Designing an antibody Fv against a Bacillaceae DUF4871 domain-containing protein

Target, a DUF4871 domain-containing protein from unclassified Bacillaceae: MNIKWTSISLLFILAVSLLYGCSGEESWKPSETFTHDHLTLYGVEGTFGMVKVNGEADEPAFPVGQGRQYDLFFLGDSKEFGGATYTMMATHQGTEEAVQLYEGEIANNRSGAKLFLDEAGLWKISVTVDERPFASFIVEVDEK

Starting Fv, with VH and VL each numbered sequentially: VH: QVQLVQSGAEVKKPGSSVKVSCKASGYIFNSDDLHWVRQAPGQGLEWIGYIDTGEGGTEYNQKFKDKATITADESTNTAYMELSSLRSEDTAVYYCARWDSGDDYWGQGTLVTVSS VL: DIQMTQSPSTLSASVGDRVTITCSASSSLNFAHWYQQKPGKAPKLLIYTTTYQASGVPARFSGSGSGTEFTLTISSLQPDDFATYYCHQNHNDPSTFGQGTKVEVK

Predicted complex (target, then binder):
């Protein structure tokens, strides 16, 4: 049970809920894509990128309800992430609970990840490397 | 060390079926797909499909949708591909394969010979 | 389906030659991959995502290209490099391979 309301968790959730609830009009929008080595990547330019590498022709980059394989790019001034682990978490707009999409190891500043997103709409993807925040960006998950 | 070991060669009559196994060993994490690829004698490589060995979901090349059935048994770390209604043009070496970014692992191949 | 067409189909070369194999895709791709296969053996990944060498692949193997045209280059052919080479796309299902290029002794 990854979400239990403890004293500490409740305090953090209350703080986040108050800020979020006060907005009423949170304006998530898909993060801009960028070009790296002639590829169009989703992520944070200079930090992290991902691209879908299987699926049907002309389907969305993030289709709902079907697992898809993504190539991951760990970018930045450090040229070696070898041996580091990463975790990808995602939060659907309008929910507070993050779900784990994938966990893996980095080799040659790359990895592959099979991701499943079960609801259409905007999702915030958060990537941690060696348990430290690395990248956060918003994607739109669409019906095929 | 990750290894994929396939079942031995098979000789089959037209119209019969065959089930090829692919046993994985070593440390395997991440829910990566296990793929099947065939190679007819003297010819190139054809992708058949894959299975998500954790969740059991499959995807097939439409060419093989009515020919191949891919399954897995997580308790034995073994994937299977069953080929039905065999014809002589199904004669090929069949490989299982696992791909990770920058690394690949292939079984040794299973020759299936279909002769009348 | 995306067709991958390799050129040449067969190439005669000597140790030390620079070898270039091309792959043309029927539709634009974000990237392509290259495999080496020796008789009686499974394929082995050489180049992934157009330019990156797979683990343990010698530096003489390099890849380039974009869109519909991709190239594998062996800068100085070694005896171990006489084999068949395949390009590969997994951008769209079904995943497809080129028909192969056999590099043989001149």
């Amino acid at each position: 049970m990854n979400i239990k309301w403890t004293s500490i968790s409740l305090l953090f959730i209350l703080a986040v809920s108050l800020l979020y609830g006060c907005s009423g009009e949170e304006s998530w929008k898909p993060s801009e894509t960028f070009t790296h080595d002639h590829l169009t990547l989703y992520g944070v330019e200079g930090t992290f990128g991902m691209v879908k590498v299987n699926g049907e022709a002309d389907e969305p980059a993030f289709p709902v309800g079907q697992g898809r394989q993504y190539d991951l790019f760990f970018l930045g001034d450090s040229k070696e992430f070898g041996g580091a682990t990463y975790t990808m978490m995602a939060t659907h707009q309008g929910t507070e609970e993050a779900v784990q999409l994938y966990e893996g190891e980095i080799a040659n500043n790359r990895s592959g990840a099979k991701l499943f997103l079960d609801e259409a709409g905007l999702w915030k993807i958060s990537v941690t490397v060696d348990e430290r925040p690395f990248a956060s960006f918003i994607v739109e998950v669409d019906e095929k | 060390q990750v290894q994929l070991v396939q079942s031995g060669a098979e000789v089959k009559k037209p119209g019969s079926s065959v089930k090829v196994s692919c046993k994985a060993s070593g440390y395997i994490f991440n829910s990566d797909d296990l793929h099947w690829v065939r190679q007819a004698p003297g010819q190139g490589l054809e992708w058949i499909g894959y299975i998500d060995t954790g969740e059991g979901g499959t995807e097939y090349n439409q060419k093989f949708k009515d020919k191949a059935t891919i399954t897995a048994d997580e308790s034995t770390n073994t994937a299977y591909m069953e080929l039905s209604s065999l014809r002589s043009e199904d004669t090929a070496v069949y490989y299982c394969a696992r791909w990770d970014s920058g690394d690949d692992y292939w079984g040794q191949g299973t020759l299936v010979t279909v002769s009348s | 389906d995306i067709q991958m067409t390799q050129s040449p189909s067969t190439l005669s070369a000597s140790v030390g030659d620079r070898v270039t194999i091309t792959c043309s895709a029927s539709s634009s791709l974000n990237f392509a991959h290259w495999y080496q296969q020796k008789p009686g053996k499974a394929p082995k990944l050489l180049i992934y995502t157009t330019t990156y060498q797979a683990s343990g692949v010698p530096a003489r193997f390099s890849g380039s290209g974009s869109g519909t045209e991709f190239t594998l280059t062996i800068s100085s052919l070694q005896p171990d490099d006489f084999a068949t080479y395949y390009c590969h796309q997994n951008h769209n299902d079904p995943s497809t391979f080129g028909q192969g290029t056999k590099v043989e002794v001149k």

All structures and binding effects described here were computed rather than measured.

The first variant combined VH D52E/VL T49I, in CDR-H2 and CDR-L2. The starting Fv could not be placed reliably on the target, so neither Asp52 nor Thr49 had assignable contacts. The pair was predicted to be neutral and was not kept. Placement stayed uncertain, leaving no interface to interpret.

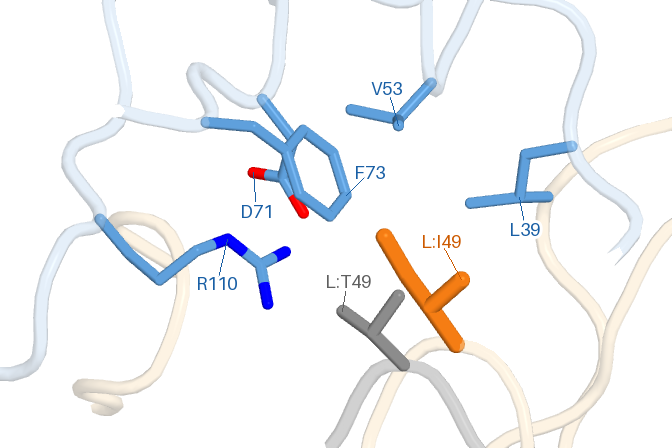
VL T49I is shown with the old side chain in gray, the new in orange, and target Leu39, Val53, Asp71, Phe73 and Arg110 in blue. Throughout, dashed lines are the polar contacts of just the one model drawn; the discussion ignores those that don't recur across predictions.

VL D93L replaced a CDR-L3 aspartate that likewise had no defined partners. This change was expected to enhance affinity greatly, and the variant became the current lead. Leu93 rested against target Asn54 and Gly55, and its backbone hydrogen-bonded to that of Gly55. A nonpolar side chain probably settled against this loop more easily than a carboxylate, which is costly to bury and may have been repelled by target Glu56.

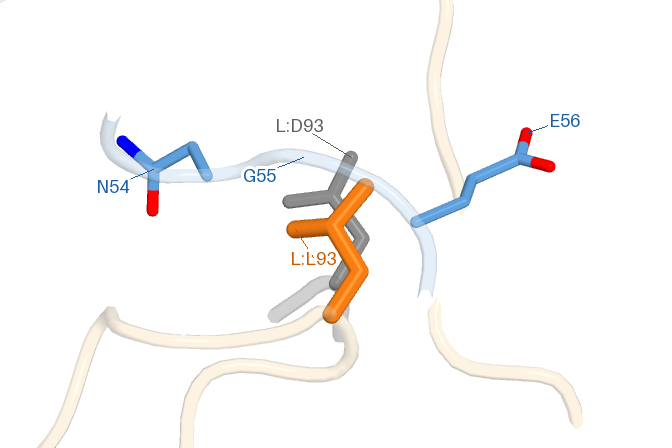
VL D93L is shown with target Asn54, Gly55 and Glu56.

Next door, VL N92Y enlarged an asparagine that lay against target Ala57. The variant was predicted to bind far worse and was dropped. Tyr92 still touched Ala57. Elsewhere, VH gained contacts with target Asn54, Tyr102 and Ser111, while VL Thr49 lost its packing against target Arg110. The ring may have shifted the Fv, but these contacts did not explain so large a penalty.

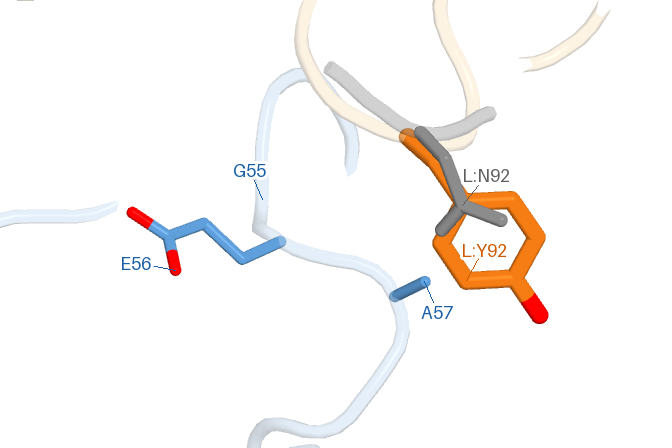
VL N92Y is shown with target Gly55, Glu56 and Ala57.

In CDR-H1, VH D32H altered an aspartate that only grazed target Gln69, Tyr102 and Lys114. Predicted to be strongly deleterious, it was discarded. His32 brushed target Tyr102 and Gly112, while VL Tyr52 and Asn92 lost their packing against target Arg110 and Ala57, respectively. A small acid near Lys114 may have helped position the whole Fv.

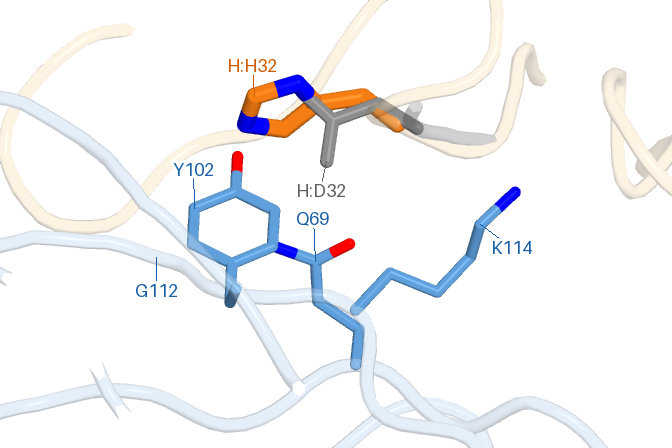
VH D32H is shown with target Gln69, Tyr102, Gly112 and Lys114.

VH S101E/VL T49K introduced two long, charged side chains. Ser101, in CDR-H3, had touched target Ser111, while Thr49 had packed against target Phe73 and Arg110 and hydrogen-bonded to the latter. The pair was expected to reduce affinity sharply and was rejected. The Fv no longer had a reliable placement. Lysine beside Arg110 could have been repulsive, although neither change was tested alone.

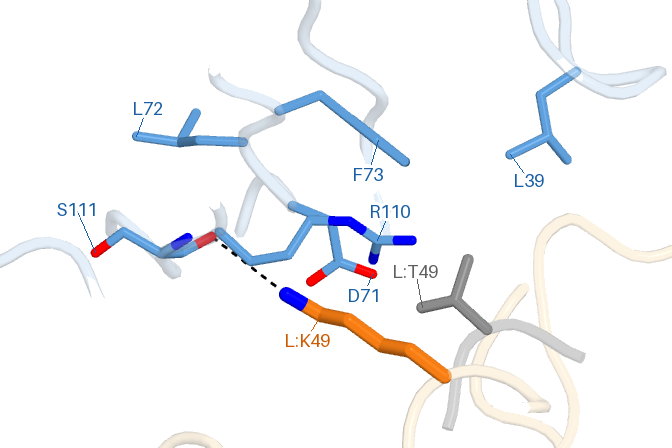
VL T49K is shown with target Leu39, Asp71, Phe73 and Arg110.

VL N30I replaced a CDR-L1 asparagine in faint contact with target Leu39 and Val51. This variant was predicted to bind worse, so the current lead stood. Ile30 did pack against Val51, suggesting that added hydrophobic contact could not make up for losing the polar amide or accommodating a branched side chain.

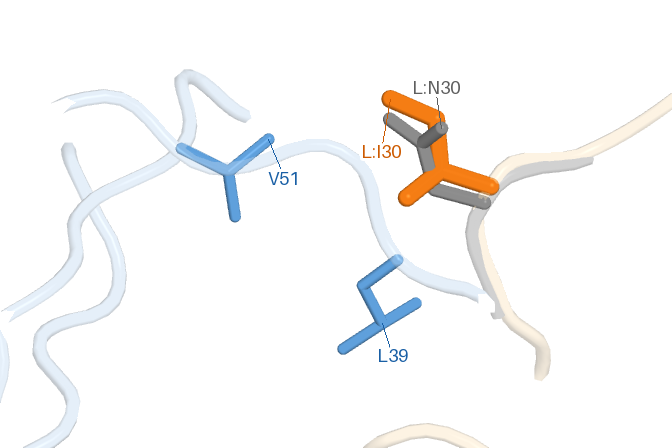
VL N30I is shown with target Leu39 and Val51.

VH S31K lengthened a CDR-H1 serine that scarcely reached target Tyr102 and Lys114. The change was predicted to be beneficial and was carried forward. Lys31 lay against Tyr102 and hydrogen-bonded to the backbone of target Glu103, while VL Tyr52 traded packing against target Arg110 for a hydrogen bond to target Asp37. Greater reach likely helped, since lysine's methylene groups can cover an aromatic ring.

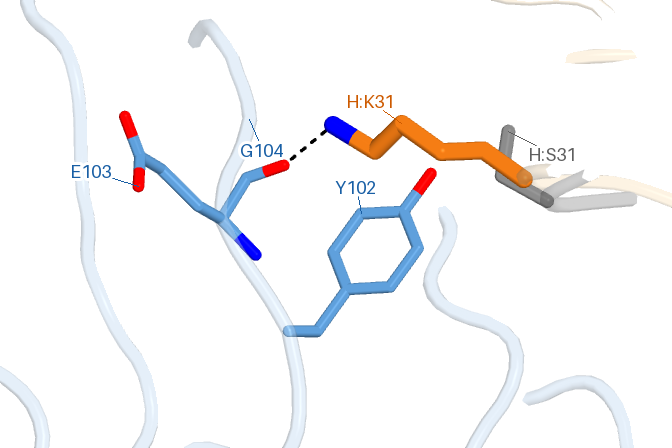
VH S31K is shown with target Tyr102, Glu103 and Gly104.

VL N30Q extended the amide that skimmed target Leu39 and Val51. Affinity was expected to stay about the same, and the change was not adopted. Gln30 touched target Thr40 and hydrogen-bonded to its backbone, a gain perhaps offset by the cost of ordering a more flexible side chain.

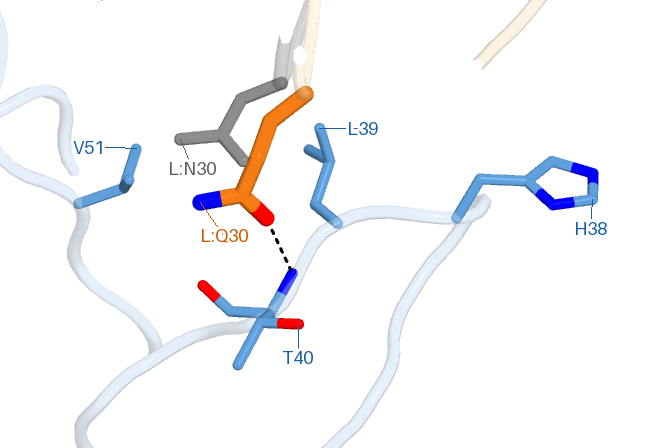
VL N30Q is shown with target His38, Leu39, Thr40 and Val51.

VL N92Y was then tried with VH Lys31 in place and the old asparagine still against target Ala57. It was again predicted to be strongly deleterious and was set aside. Tyr92 kept the Ala57 contact and VL Thr49 gained packing against target Leu39, neither of which accounted for the result.

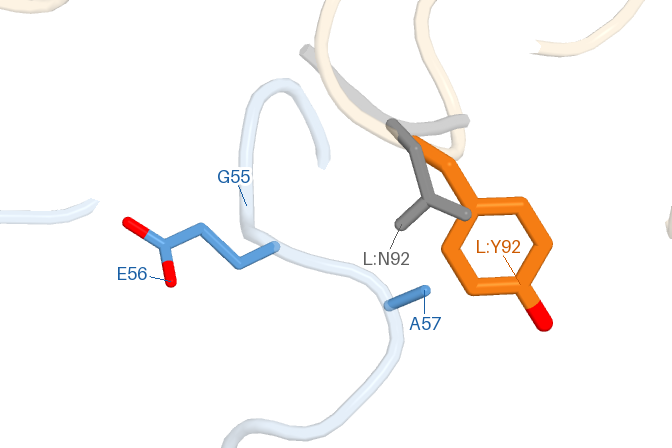
VL N92Y is shown beside target Gly55, Glu56 and Ala57.

VH K31H replaced the lysine that engaged target Tyr102 and the Glu103 backbone. The prediction was neutral, so lysine stayed. His31 kept the Tyr102 packing without the hydrogen bond, and VL Tyr48 gained a hydrogen bond to target Asn108. Contact with Tyr102, shared by lysine and histidine, therefore seemed the more important feature here.

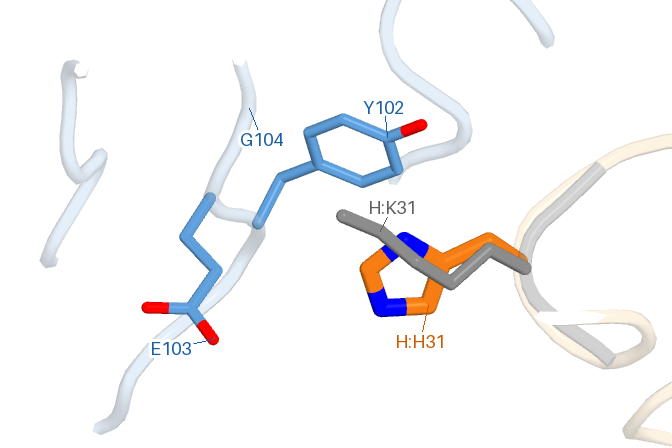
VH K31H is shown with target Tyr102, Glu103 and Gly104.

VH D33Q removed the charge from a CDR-H1 residue that packed against target Lys114 and formed a salt bridge with it. The change was expected to reduce affinity and was not kept. Gln33 still touched Lys114, but the salt bridge vanished, as did the one from VH Asp52, which now merely packed there. VH Lys31 and Asp32 also lost their hydrogen bonds to target Glu103 and Tyr102. Charge pairing with Lys114 probably anchored this whole region.

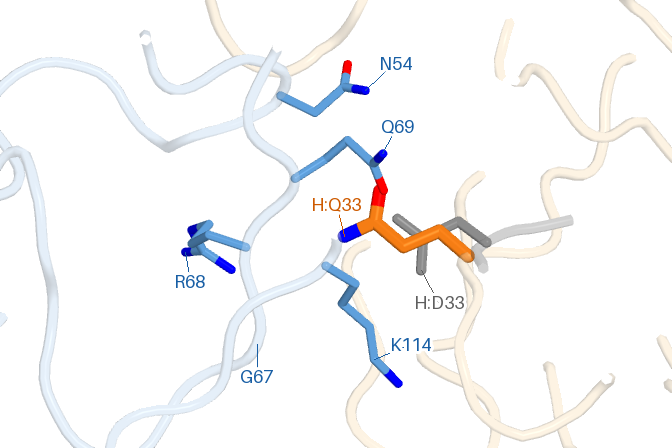
VH D33Q is shown with target Asn54, Arg68, Gln69 and Lys114.

VL N30Q/N92Y changed two asparagines at once, one grazing target Leu39 and Val51, the other resting on target Ala57. This variant was predicted to bind better and became the current lead. Gln30 again touched target Thr40 and bonded to its backbone, and Tyr92 stayed on Ala57. VH Tyr50 gained packing against target Asn54 and VL Tyr48 a hydrogen bond to target Asn108, while VH Ser101 and VL Tyr52 lost hydrogen bonds to target Arg110 and Asp37. On the same background, the single changes had been predicted to be neutral and strongly deleterious, so their effects were not additive. Together they may have seated the Fv differently, though the contacts did not reveal how.

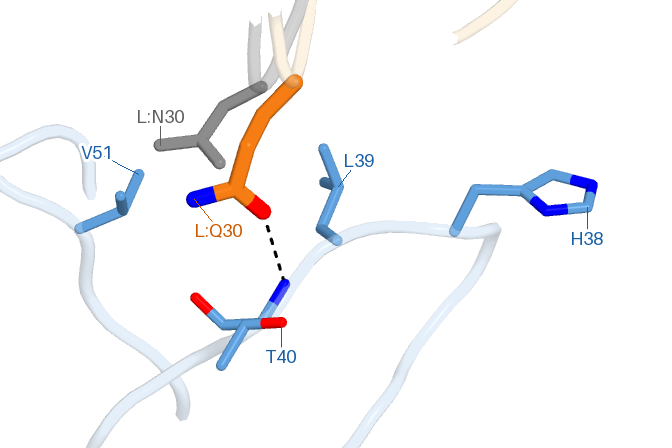
VL N30Q, from the paired change, is shown with target His38, Leu39, Thr40 and Val51.

VH N30T/VL H91K altered a CDR-H1 asparagine with no persistent target contact and a CDR-L3 histidine hydrogen-bonded to the backbone of target Lys52. The pair was predicted to be neutral and was left out. Lys91 preserved that bond, and Thr30 bonded through its backbone to target Lys114. However, VH Asp33 and VL Phe31 lost packing against target Lys114 and Val51, so gains and losses may have cancelled.

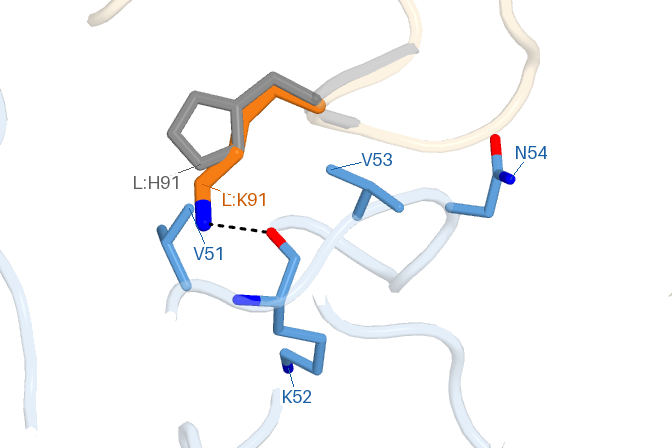
VL H91K is shown with target Val51, Lys52, Val53 and Asn54.

VH D32R reversed the charge of an aspartate that by now hydrogen-bonded to target Tyr102. The variant was predicted to bind far worse and was rejected. Arg32 kept that bond and added packing against Tyr102. Elsewhere, VH Trp99 and VL Tyr52 gained hydrogen bonds, while VH Lys31 and VL Tyr48 lost theirs. As with histidine, the likely problem was added bulk or lost negative charge near target Lys114.

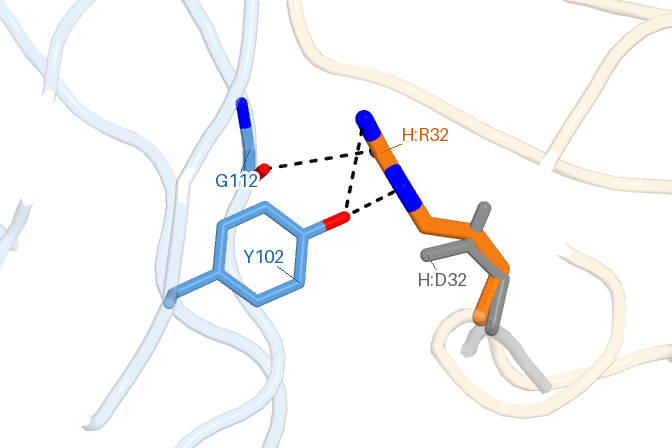
VH D32R is shown with target Tyr102 and Gly112.

The best design overall carried VH S31K and VL N30Q/N92Y/D93L. It had a confidently modelled interface and was predicted to bind far better than the starting Fv.

Final sequence: VH: QVQLVQSGAEVKKPGSSVKVSCKASGYIFNKDDLHWVRQAPGQGLEWIGYIDTGEGGTEYNQKFKDKATITADESTNTAYMELSSLRSEDTAVYYCARWDSGDDYWGQGTLVTVSS VL: DIQMTQSPSTLSASVGDRVTITCSASSSLQFAHWYQQKPGKAPKLLIYTTTYQASGVPARFSGSGSGTEFTLTISSLQPDDFATYYCHQNHYLPSTFGQGTKVEVK

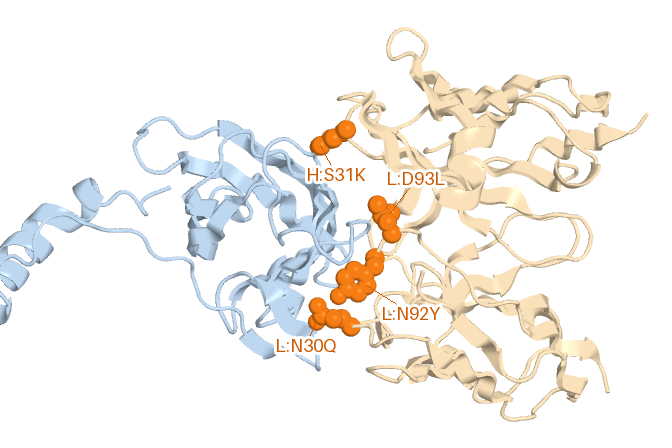
The final complex is shown with the target in pale blue, the Fv in pale orange and the side chains that differ from the start as orange spheres.

On VH, the predictions favored acids at positions 33 and 52 to pair with target Lys114, aspartate at 32 beside target Tyr102, and lysine or histidine at 31 to lie against that ring. On VL, they favored leucine at 93 against target Asn54 and Gly55, which gave the largest predicted gain, and an amide at 30. Tyrosine at VL 92 was favored only alongside VL Gln30.

The modelled interface also rested on VL Phe31 against target Leu39, Val51 and Val53, and on VL Thr49 and Tyr52 against target Phe73 and Arg110. VH Tyr50 and Glu59 engaged target Arg68, and VH Ser101 met target Ser111, though none of these supporting positions was varied alone. The predictions argued against histidine or arginine at VH 32, losing the charge at VH 33, isoleucine at VL 30, and combining glutamate at VH 101 with lysine at VL 49.